# Nanobody substitutions against an ABM domain-containing protein

The target was an ABM domain-containing protein from the Parcubacteria group.

Target sequence: MIHKLAQFTVREGKLDSAESAIRAFVSAVKASEPDTVIYAAFKKPDGYSFVHIMSFRDEEAERRHRLSEHAKLFTSALYPLCVEPPSFVDLALIGSNTDSIV

Starting nanobody, numbered sequentially along its chain: QVQLAETGGGLVQPGGARTLSCAASESISSLYFLGWYRQAPGKPRELVAEISRRGNTKYGDSLKGRFTISRDNAANTVNLQMNNLAPEDTALYYCNAEKYEGMIADDYWGQGTQVTVSS

A model of the two together, with the target as the first chain:
């Protein structure tokens, strides 16, 4: 199981476009990526900063996610709207109340 | 961008062995998939071997047990050990790397090294 955290901040005046792109992307992941066990998109209280948490079953699941057409569309739509390129961090699972991400 | 350089090609006798090496311009520990592909004249390029960042390996169907891929993080190389070579193994062998740039994956290719198995 592979766990990642992505963070980014959207530029002023770009929130509607960014959130529309995020919703479309999450829907596409839900529809076409059964091996992406978690993809959860969150907005921070400032209204401009975002956190995405994702869990892939294995390296091939992450590879399929990153090579997908919906990931390319999302990157093209979102990255120009960000203050700087989104950051990605690998996470190690310490514990979970569910077995689905172990 | 990631640059890949293959070495170790050349002329080999049937039944012989050879090790191909691929050097990368950045740390191979940051590359998610590293692999070897080959292309013989008039044939499509085919997977020979691939190794993931976590060390999982995958081989082309026709290569069972004769070829071994490994990574050497200290030398910053990905290597292909080829044993019991036959004329049908004659091909241009390419190193490939897959790197994740932000959200999506990008592919990088070397120029290739020729392996020729003579009669």
């Amino acid at each position: 199981m592979i766990h990642k955290l992505a963070q980014f901040t959207v530029r002023e005046g770009k929130l509607d476009s960014a959130e529309s792109a995020i919703r479309a992307f999450v829907s596409a992941v839900k529809a076409s990526e059964p091996d992406t066990v978690i993809y959860a998109a969150f907005k921070k209280p400032d209204g401009y900063s975002f956190v995405h948490i994702m869990s892939f079953r294995d390296e091939e699941a992450e590879r399929r996610h990153r090579l997908s057409e919906h990931a390319k569309l999302f990157t093209s739509a979102l990255y120009p709207l960000c203050v700087e390129p989104p950051s990605f961090v690998d996470l190690a699972l310490i514990g979970s109340n569910t077995d689905s991400i172990v | 961008q990631v640059q890949l350089a293959e070495t170790g090609g050349g002329l080999v006798q049937p039944g012989g062995a050879r090790t191909l090496s691929c050097a990368a311009s950045e740390s191979i520990s940051s590359l998610y998939f590293l692999g070897w592909y080959r292309q013989a004249p008039g044939k499509p390029r085919e997977l020979v071997a691939e190794i993931s960042r976590r060390g999982n390996t995958k081989y082309g169907d026709s290569l069972k047990g004769r070829f071994t891929i490994s990574r050497d993080n200290a030398a910053n190389t990905v290597n292909l050990q080829m044993n019991n070579l036959a004329p049908e193994d004659t091909a241009l062998y390419y190193c490939n790397a897959e790197k994740y740039e932000g959200m999506i994956a990008d592919d990088y290719w070397g120029q290739g090294t020729q392996v020729t198995v003579s009669s």

All structures and binding outcomes here were computed, not measured.

## The binding loops and the target's helices

The first mutant was F33W+E98D+G102A+M103L. Binder Phe33 lay against target Glu59 and Arg63, Glu98 formed a salt bridge with target Arg63, and the Gly102 backbone hydrogen-bonded to target Arg66. Binder Met103 sat among target Phe25, Ala71, Phe74 and Phe88. Relative to the start, predicted binding deteriorated sharply. No reliable pose emerged, so no single substitution could be blamed.

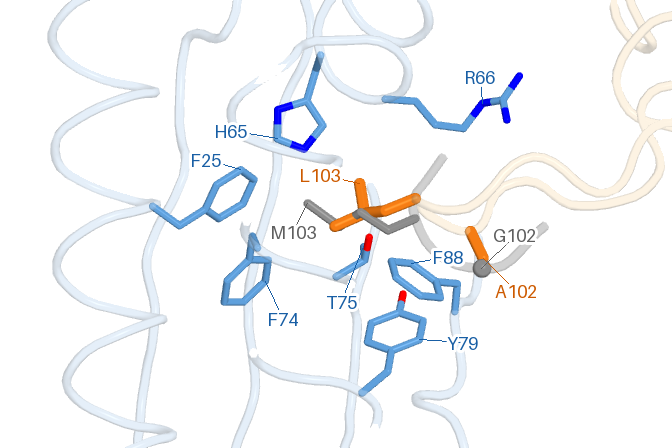
M103L and G102A near target Phe25, Arg66, Phe74 and Phe88, with old side chains gray, new ones orange and target residues blue. These views use one predicted model apiece and draw its polar contacts as dashes; the discussion ignores those that don't recur across predictions.

S52H+R54K changed CDR2, where Ser52 and the Arg54 backbone hydrogen-bonded to target Glu59, and Arg54 also leaned on target Ile2. In the prediction, the pair appeared to compromise binding. Binder His52 kept the hydrogen bond, but Lys54 found no steady partner, suggesting that positive charge alone might not replace arginine.

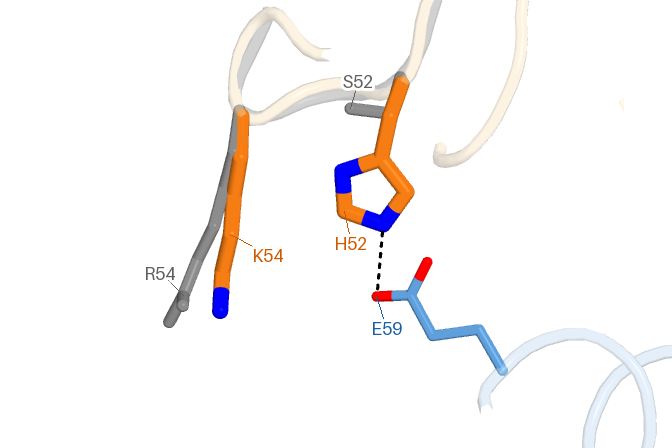
R54K and S52H beside target Glu59, with the old binder laid onto the new pose.

Y32N+G102S replaced binder Tyr32, which hydrogen-bonded to target Lys4, and Gly102, whose backbone held target Arg66. This mutant was predicted to enhance affinity and became the running best. Ser102 kept the backbone bond and added contact with target Tyr79, while Asn32 made no lasting contact and binder Arg53 lost its salt bridge to target Asp90. The added contact may have helped, but neither substitution was tested alone.

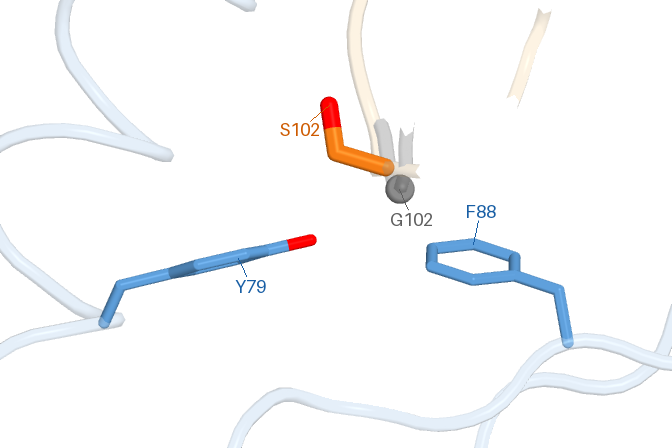
G102S beside target Tyr79 and Phe88.

In F33M+N56Q+E98I+M103F, binder Phe33 and Glu98 had contacted target Arg63, Asn56 had hydrogen-bonded to target Glu59, and Met103 had occupied the target's aromatic pocket. Against the running best, modelled binding fell steeply. Phe103 reached further pocket residues, including Ala6, Phe8 and Leu78, but Ile98 could not form the salt bridge, Gln56 lost the hydrogen bond and Met33 only grazed the target. Those losses probably outweighed any gain in the pocket.

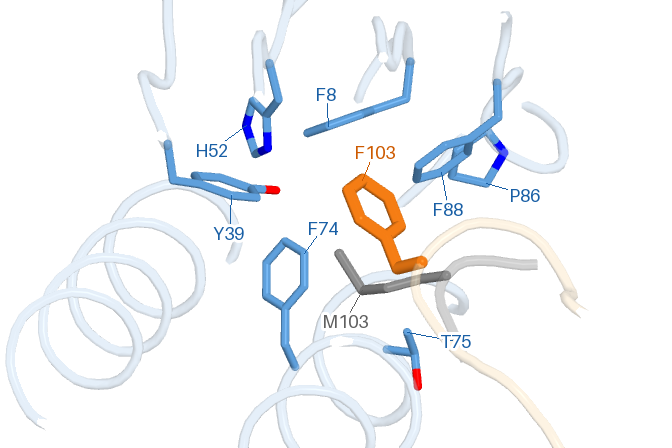
M103F among target Phe8, Phe74, Pro86 and Phe88.

Y100F removed the hydroxyl from binder Tyr100, which rested against target Glu62 and Arg66. It appeared neutral in the prediction and was not kept. Phe100 retained both neighbours and also touched target Arg63, so the hydroxyl seemed dispensable.

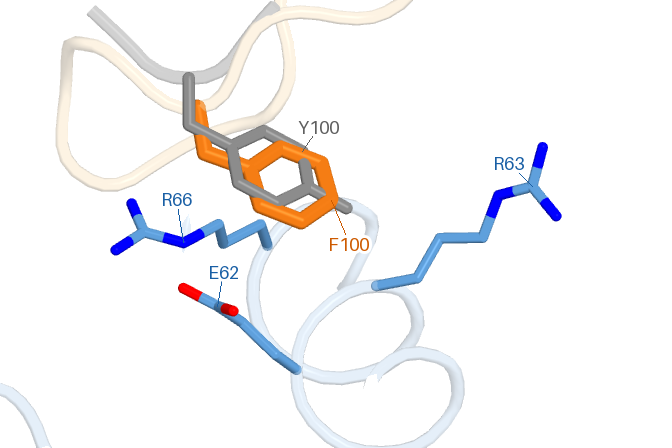
Y100F beside target Glu62, Arg63 and Arg66.

Y100E+I104Q changed the same tyrosine together with binder Ile104, which lay against target Ala71 and Lys72. The mutant was predicted to lower affinity greatly. It had no trustworthy pose to inspect, though making two largely hydrophobic side chains more polar could have loosened CDR3's hold on the helices.

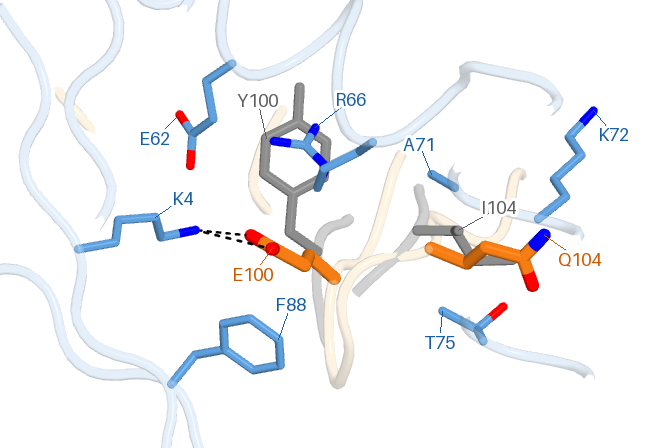
Y100E and I104Q near target Glu62, Arg66, Ala71 and Lys72.

I104S altered only that isoleucine over target Ala71 and Lys72. Relative to the running best, computed binding weakened. Ser104 still touched both residues and even hydrogen-bonded to target Thr75. Presumably the new bond did not repay the loss of isoleucine's larger nonpolar surface.

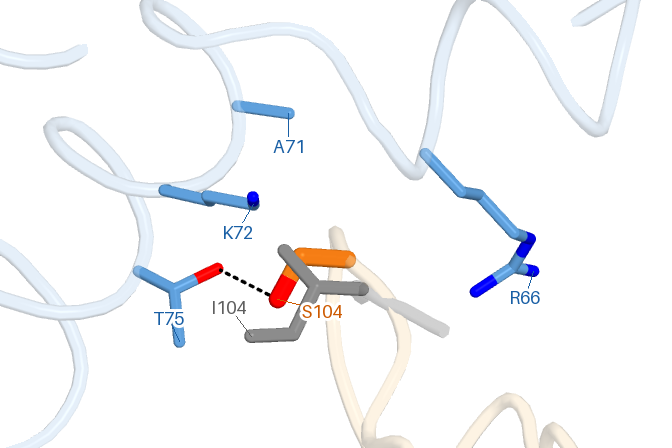
I104S beside target Ala71, Lys72 and Thr75.

Next came R53Q+R54V+N56R+E98M. Binder Arg53 had only brushed target Glu59 and Asp90, whereas Arg54 and Asn56 had hydrogen-bonded to that glutamate and binder Glu98 had paired with target Arg63. In the model, the combination appeared to compromise binding severely. The new CDR2 residues hardly reached Glu59, and Met98 met target Arg63 and Leu67 without a complementary charge. Losing both polar anchors was the likely cause.

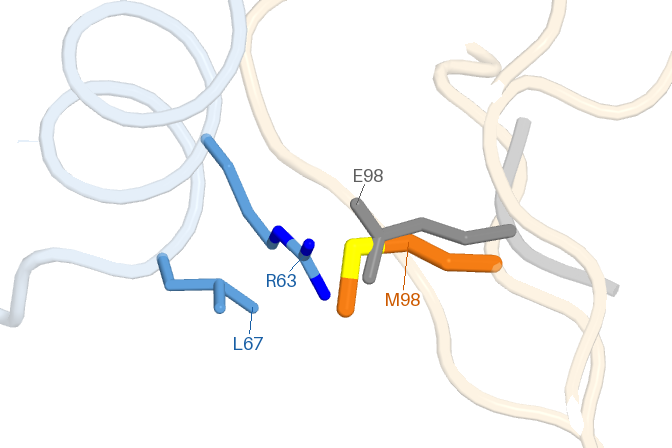
E98M beside target Arg63 and Leu67.

## The aromatic pocket and the surface around Arg63

M103W replaced the binder methionine lying among target Phe25, Phe74, Thr75, Tyr79 and Phe88. The substitution was predicted to enhance affinity and joined Y32N+G102S in the running best. Trp103 extended to target Ala6, Phe8, His52, Leu78 and Pro86, and hydrogen-bonded to target Tyr39. The broad indole probably filled this mostly hydrophobic pocket more completely, while its ring NH offered a donor that methionine's side chain lacks.

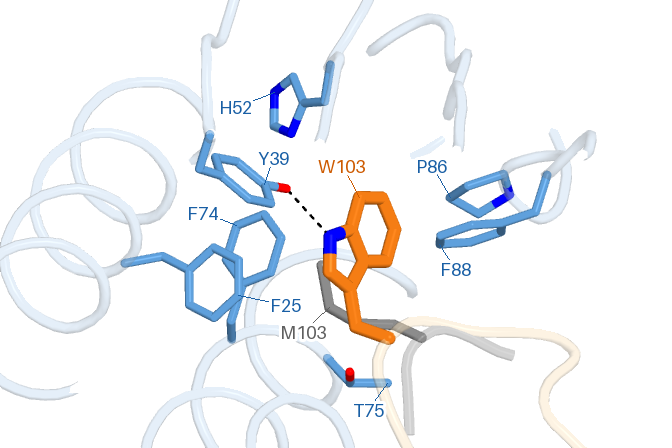
M103W among target Phe25, Tyr39, His52, Phe74 and Phe88.

F33Y+S102G+D106V+D107S involved binder Phe33, against target Arg63; Ser102, bonded through its backbone to target Arg66; and two aspartates without stable target contacts. Predicted binding improved, and all four substitutions entered the running best. Tyr33 and the restored Gly102 kept the same partners, while Val106 and Ser107 stayed off the interface. Binder Ala105 now settled against target Arg66 and Leu67, and binder Glu50 no longer crowded the like-charged target Glu60. CDR3 may have seated better, but the credit could not be divided.

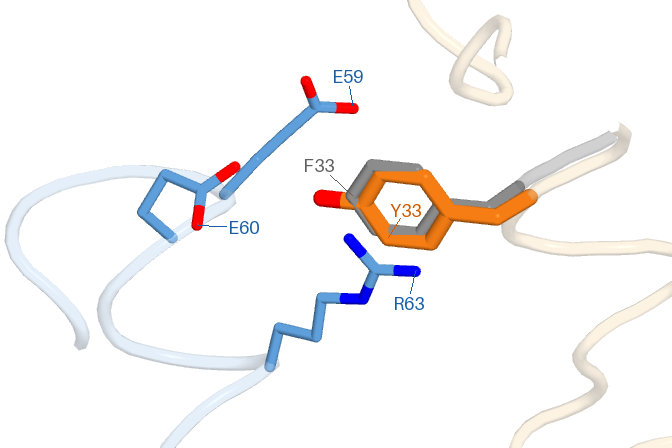
F33Y near target Glu59, Glu60 and Arg63.

## The charged helix from Glu59 to Arg66

Y100E, now alone, replaced the binder ring lying against target Glu62 and Arg66. By the prediction, it appeared to impair binding. Glu100 formed salt bridges with target Lys4 and Arg66 but also sat close to the negative Glu62, and binder Ala105 lost its snug fit against the helix. Repulsion and the missing ring plausibly cost more than the bridges returned.

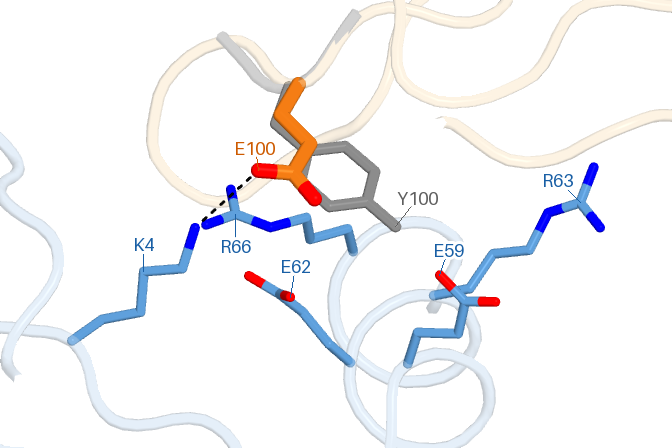
Y100E near target Lys4, Glu62 and Arg66.

S52T+N56H changed two binder residues that hydrogen-bonded to target Glu59. The mutant was computed to lower affinity. Thr52 and His56 both kept those bonds, but the backbone bond from binder Arg54 to Glu59 disappeared. Bulkier side chains may have disturbed the loop's fit around the carboxylate.

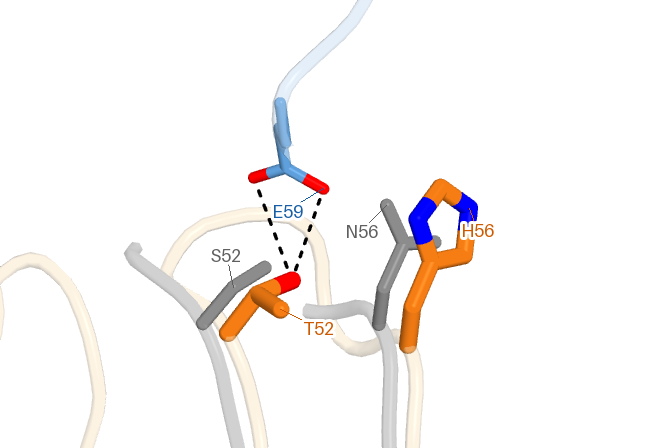
S52T and N56H around target Glu59.

R53K+Y100Q swapped binder Arg53, in marginal contact with target Glu59 and Asp90, and Tyr100, against target Glu62 and Arg66. Compared with the running best, predicted binding declined. Lys53 remained peripheral and Gln100 kept the same neighbours, so the contacts did not explain the drop. A preference for an aromatic ring at position 100 would fit this result alongside Y100F and Y100E.

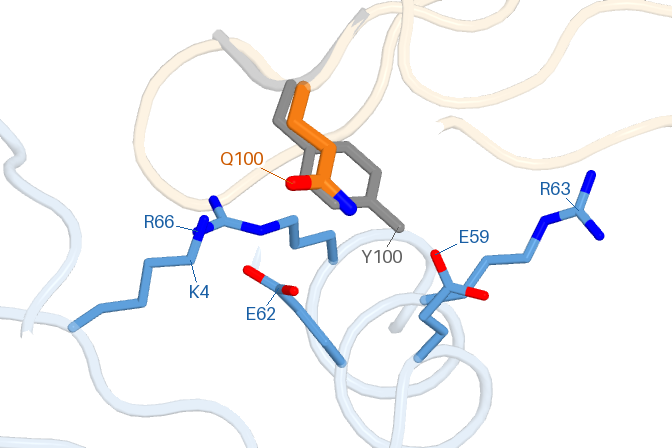
Y100Q near target Glu62, Arg63 and Arg66.

## CDR3 and the contacts around it

In E50Q+E98Y+W103F+A105W, both binder glutamates had formed salt bridges with target Arg63, Trp103 had filled the pocket, and Ala105 had lain against target Arg66 and Leu67, bonding backbone to backbone with the former. The mutant was predicted to lower affinity drastically and could not be placed with confidence. Removing both acids and putting a large ring in alanine's place were each plausible causes.

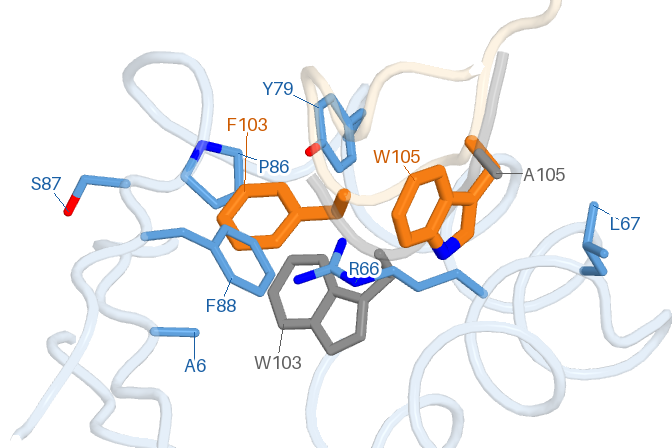
W103F and A105W near target Arg66, Leu67, Tyr79 and Phe88, with the mutant laid onto the earlier design's pose.

Y33F+W103F trimmed binder Tyr33, next to target Arg63, and Trp103, in the pocket. Modelled binding stayed about level, and the running best was retained. Phe33 still met Arg63, and Phe103 kept much of the pocket, though not target Phe25, Leu78 or the bond to Tyr39. An aromatic ring therefore seemed more important than that bond, and Phe103 was probably not the main problem in the earlier mutants carrying it.

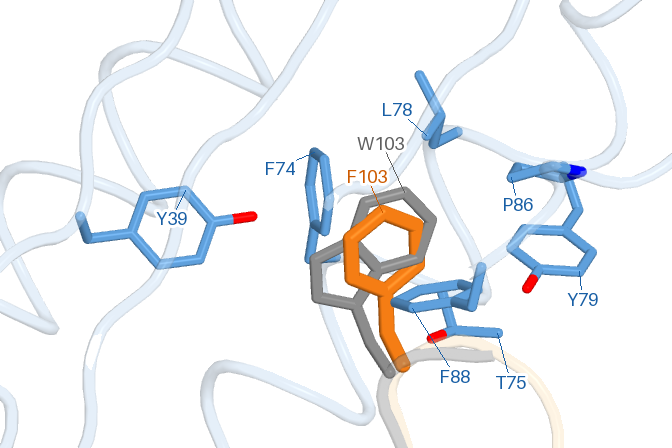
W103F among target Tyr39, Phe74, Leu78, Tyr79 and Phe88.

R54E+G102D put acids in place of binder Arg54, which touched target Ile2 and Glu59, and Gly102, whose backbone bonded to target Arg66. In the prediction, the pair appeared to damage binding badly. Glu54 brought negative charge close to Glu59, and binder Ser52 lost its hydrogen bond there. Asp102 kept the backbone bond, hydrogen-bonded to target Tyr79 and touched target Phe88. Repulsion in CDR2 was a likely culprit, though placing a charge against those aromatic rings may also have been costly.

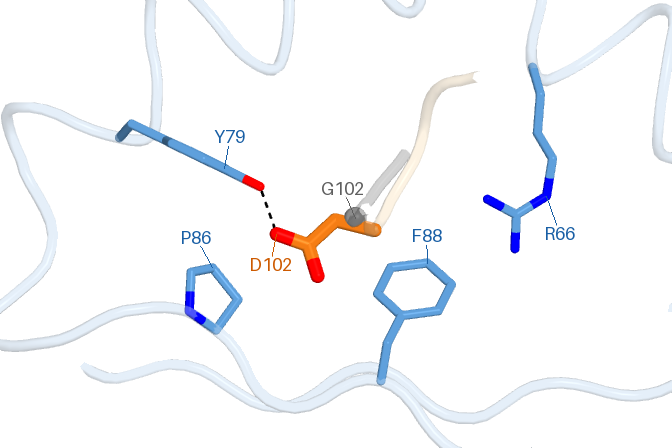
G102D beside target Arg66, Tyr79 and Phe88.

S52G+E98D+Y100L+G102Y altered the binder's Ser52 hydrogen bond to target Glu59, its Glu98 salt bridge to target Arg63, and its Tyr100 and Gly102 contacts with target Arg66. A large loss of affinity was predicted. Without a dependable pose the reason stayed uncertain, although a shorter acid, a lost hydroxyl, a lost ring and added bulk at position 102 could all have contributed.

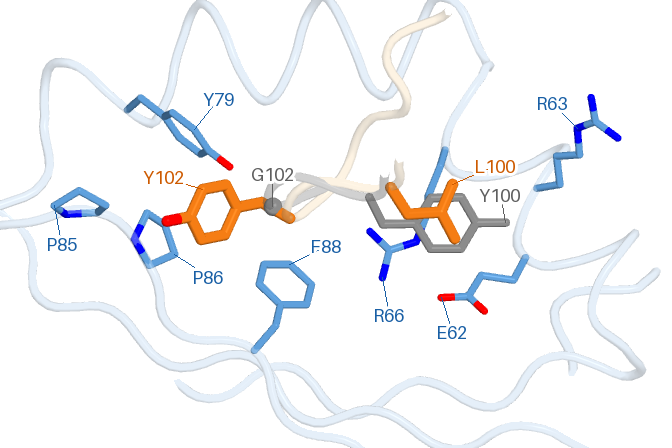
G102Y and Y100L near target Glu62, Arg66, Tyr79 and Phe88.

## The whole interface

The overall best design carried Y32N+F33Y+M103W+D106V+D107S, with position 102 back at glycine. It was predicted to bind far better than the start, and its interface was modelled with confidence.

Final sequence: QVQLAETGGGLVQPGGARTLSCAASESISSLNYLGWYRQAPGKPRELVAEISRRGNTKYGDSLKGRFTISRDNAANTVNLQMNNLAPEDTALYYCNAEKYEGWIAVSYWGQGTQVTVSS

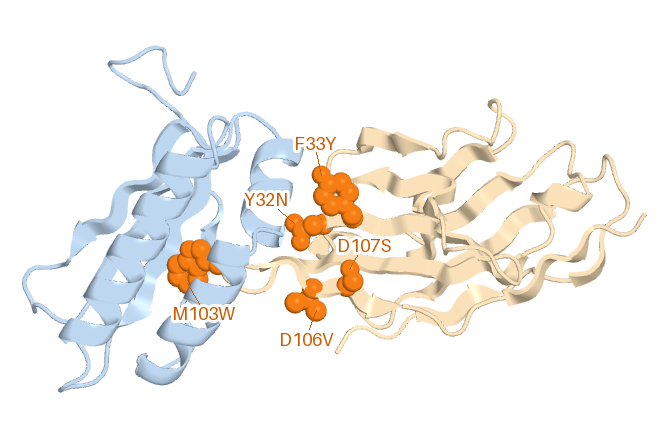
The final complex, with the target pale blue, the binder pale orange and side chains that differ from the start as orange spheres.

The predictions favored a large aromatic side chain at binder position 103, in the pocket lined by target Phe8, Phe74, Tyr79 and Phe88. Tryptophan beat methionine directly, and phenylalanine did about as well as tryptophan when paired with Y33F. Nearby on the binder, they favored tyrosine or phenylalanine at 100, hydrophobic isoleucine at 104, and small, uncharged residues at 102 and 105, whose backbones bonded to target Arg66.

On the polar side, the favored designs surrounded target Glu59 with binder Ser52, Arg54 and Asn56, and held target Arg63 with binder Glu50, Glu98 and an aromatic ring at 33. Much of the evidence for these positions, as for 102 and 105, came from combined substitutions. With that caveat, the predictions argued against removing the acids that pair with Arg63, enlarging the small CDR2 residues, adding bulk at 102 or 105, or placing negative charge beside target Glu59 or Glu62.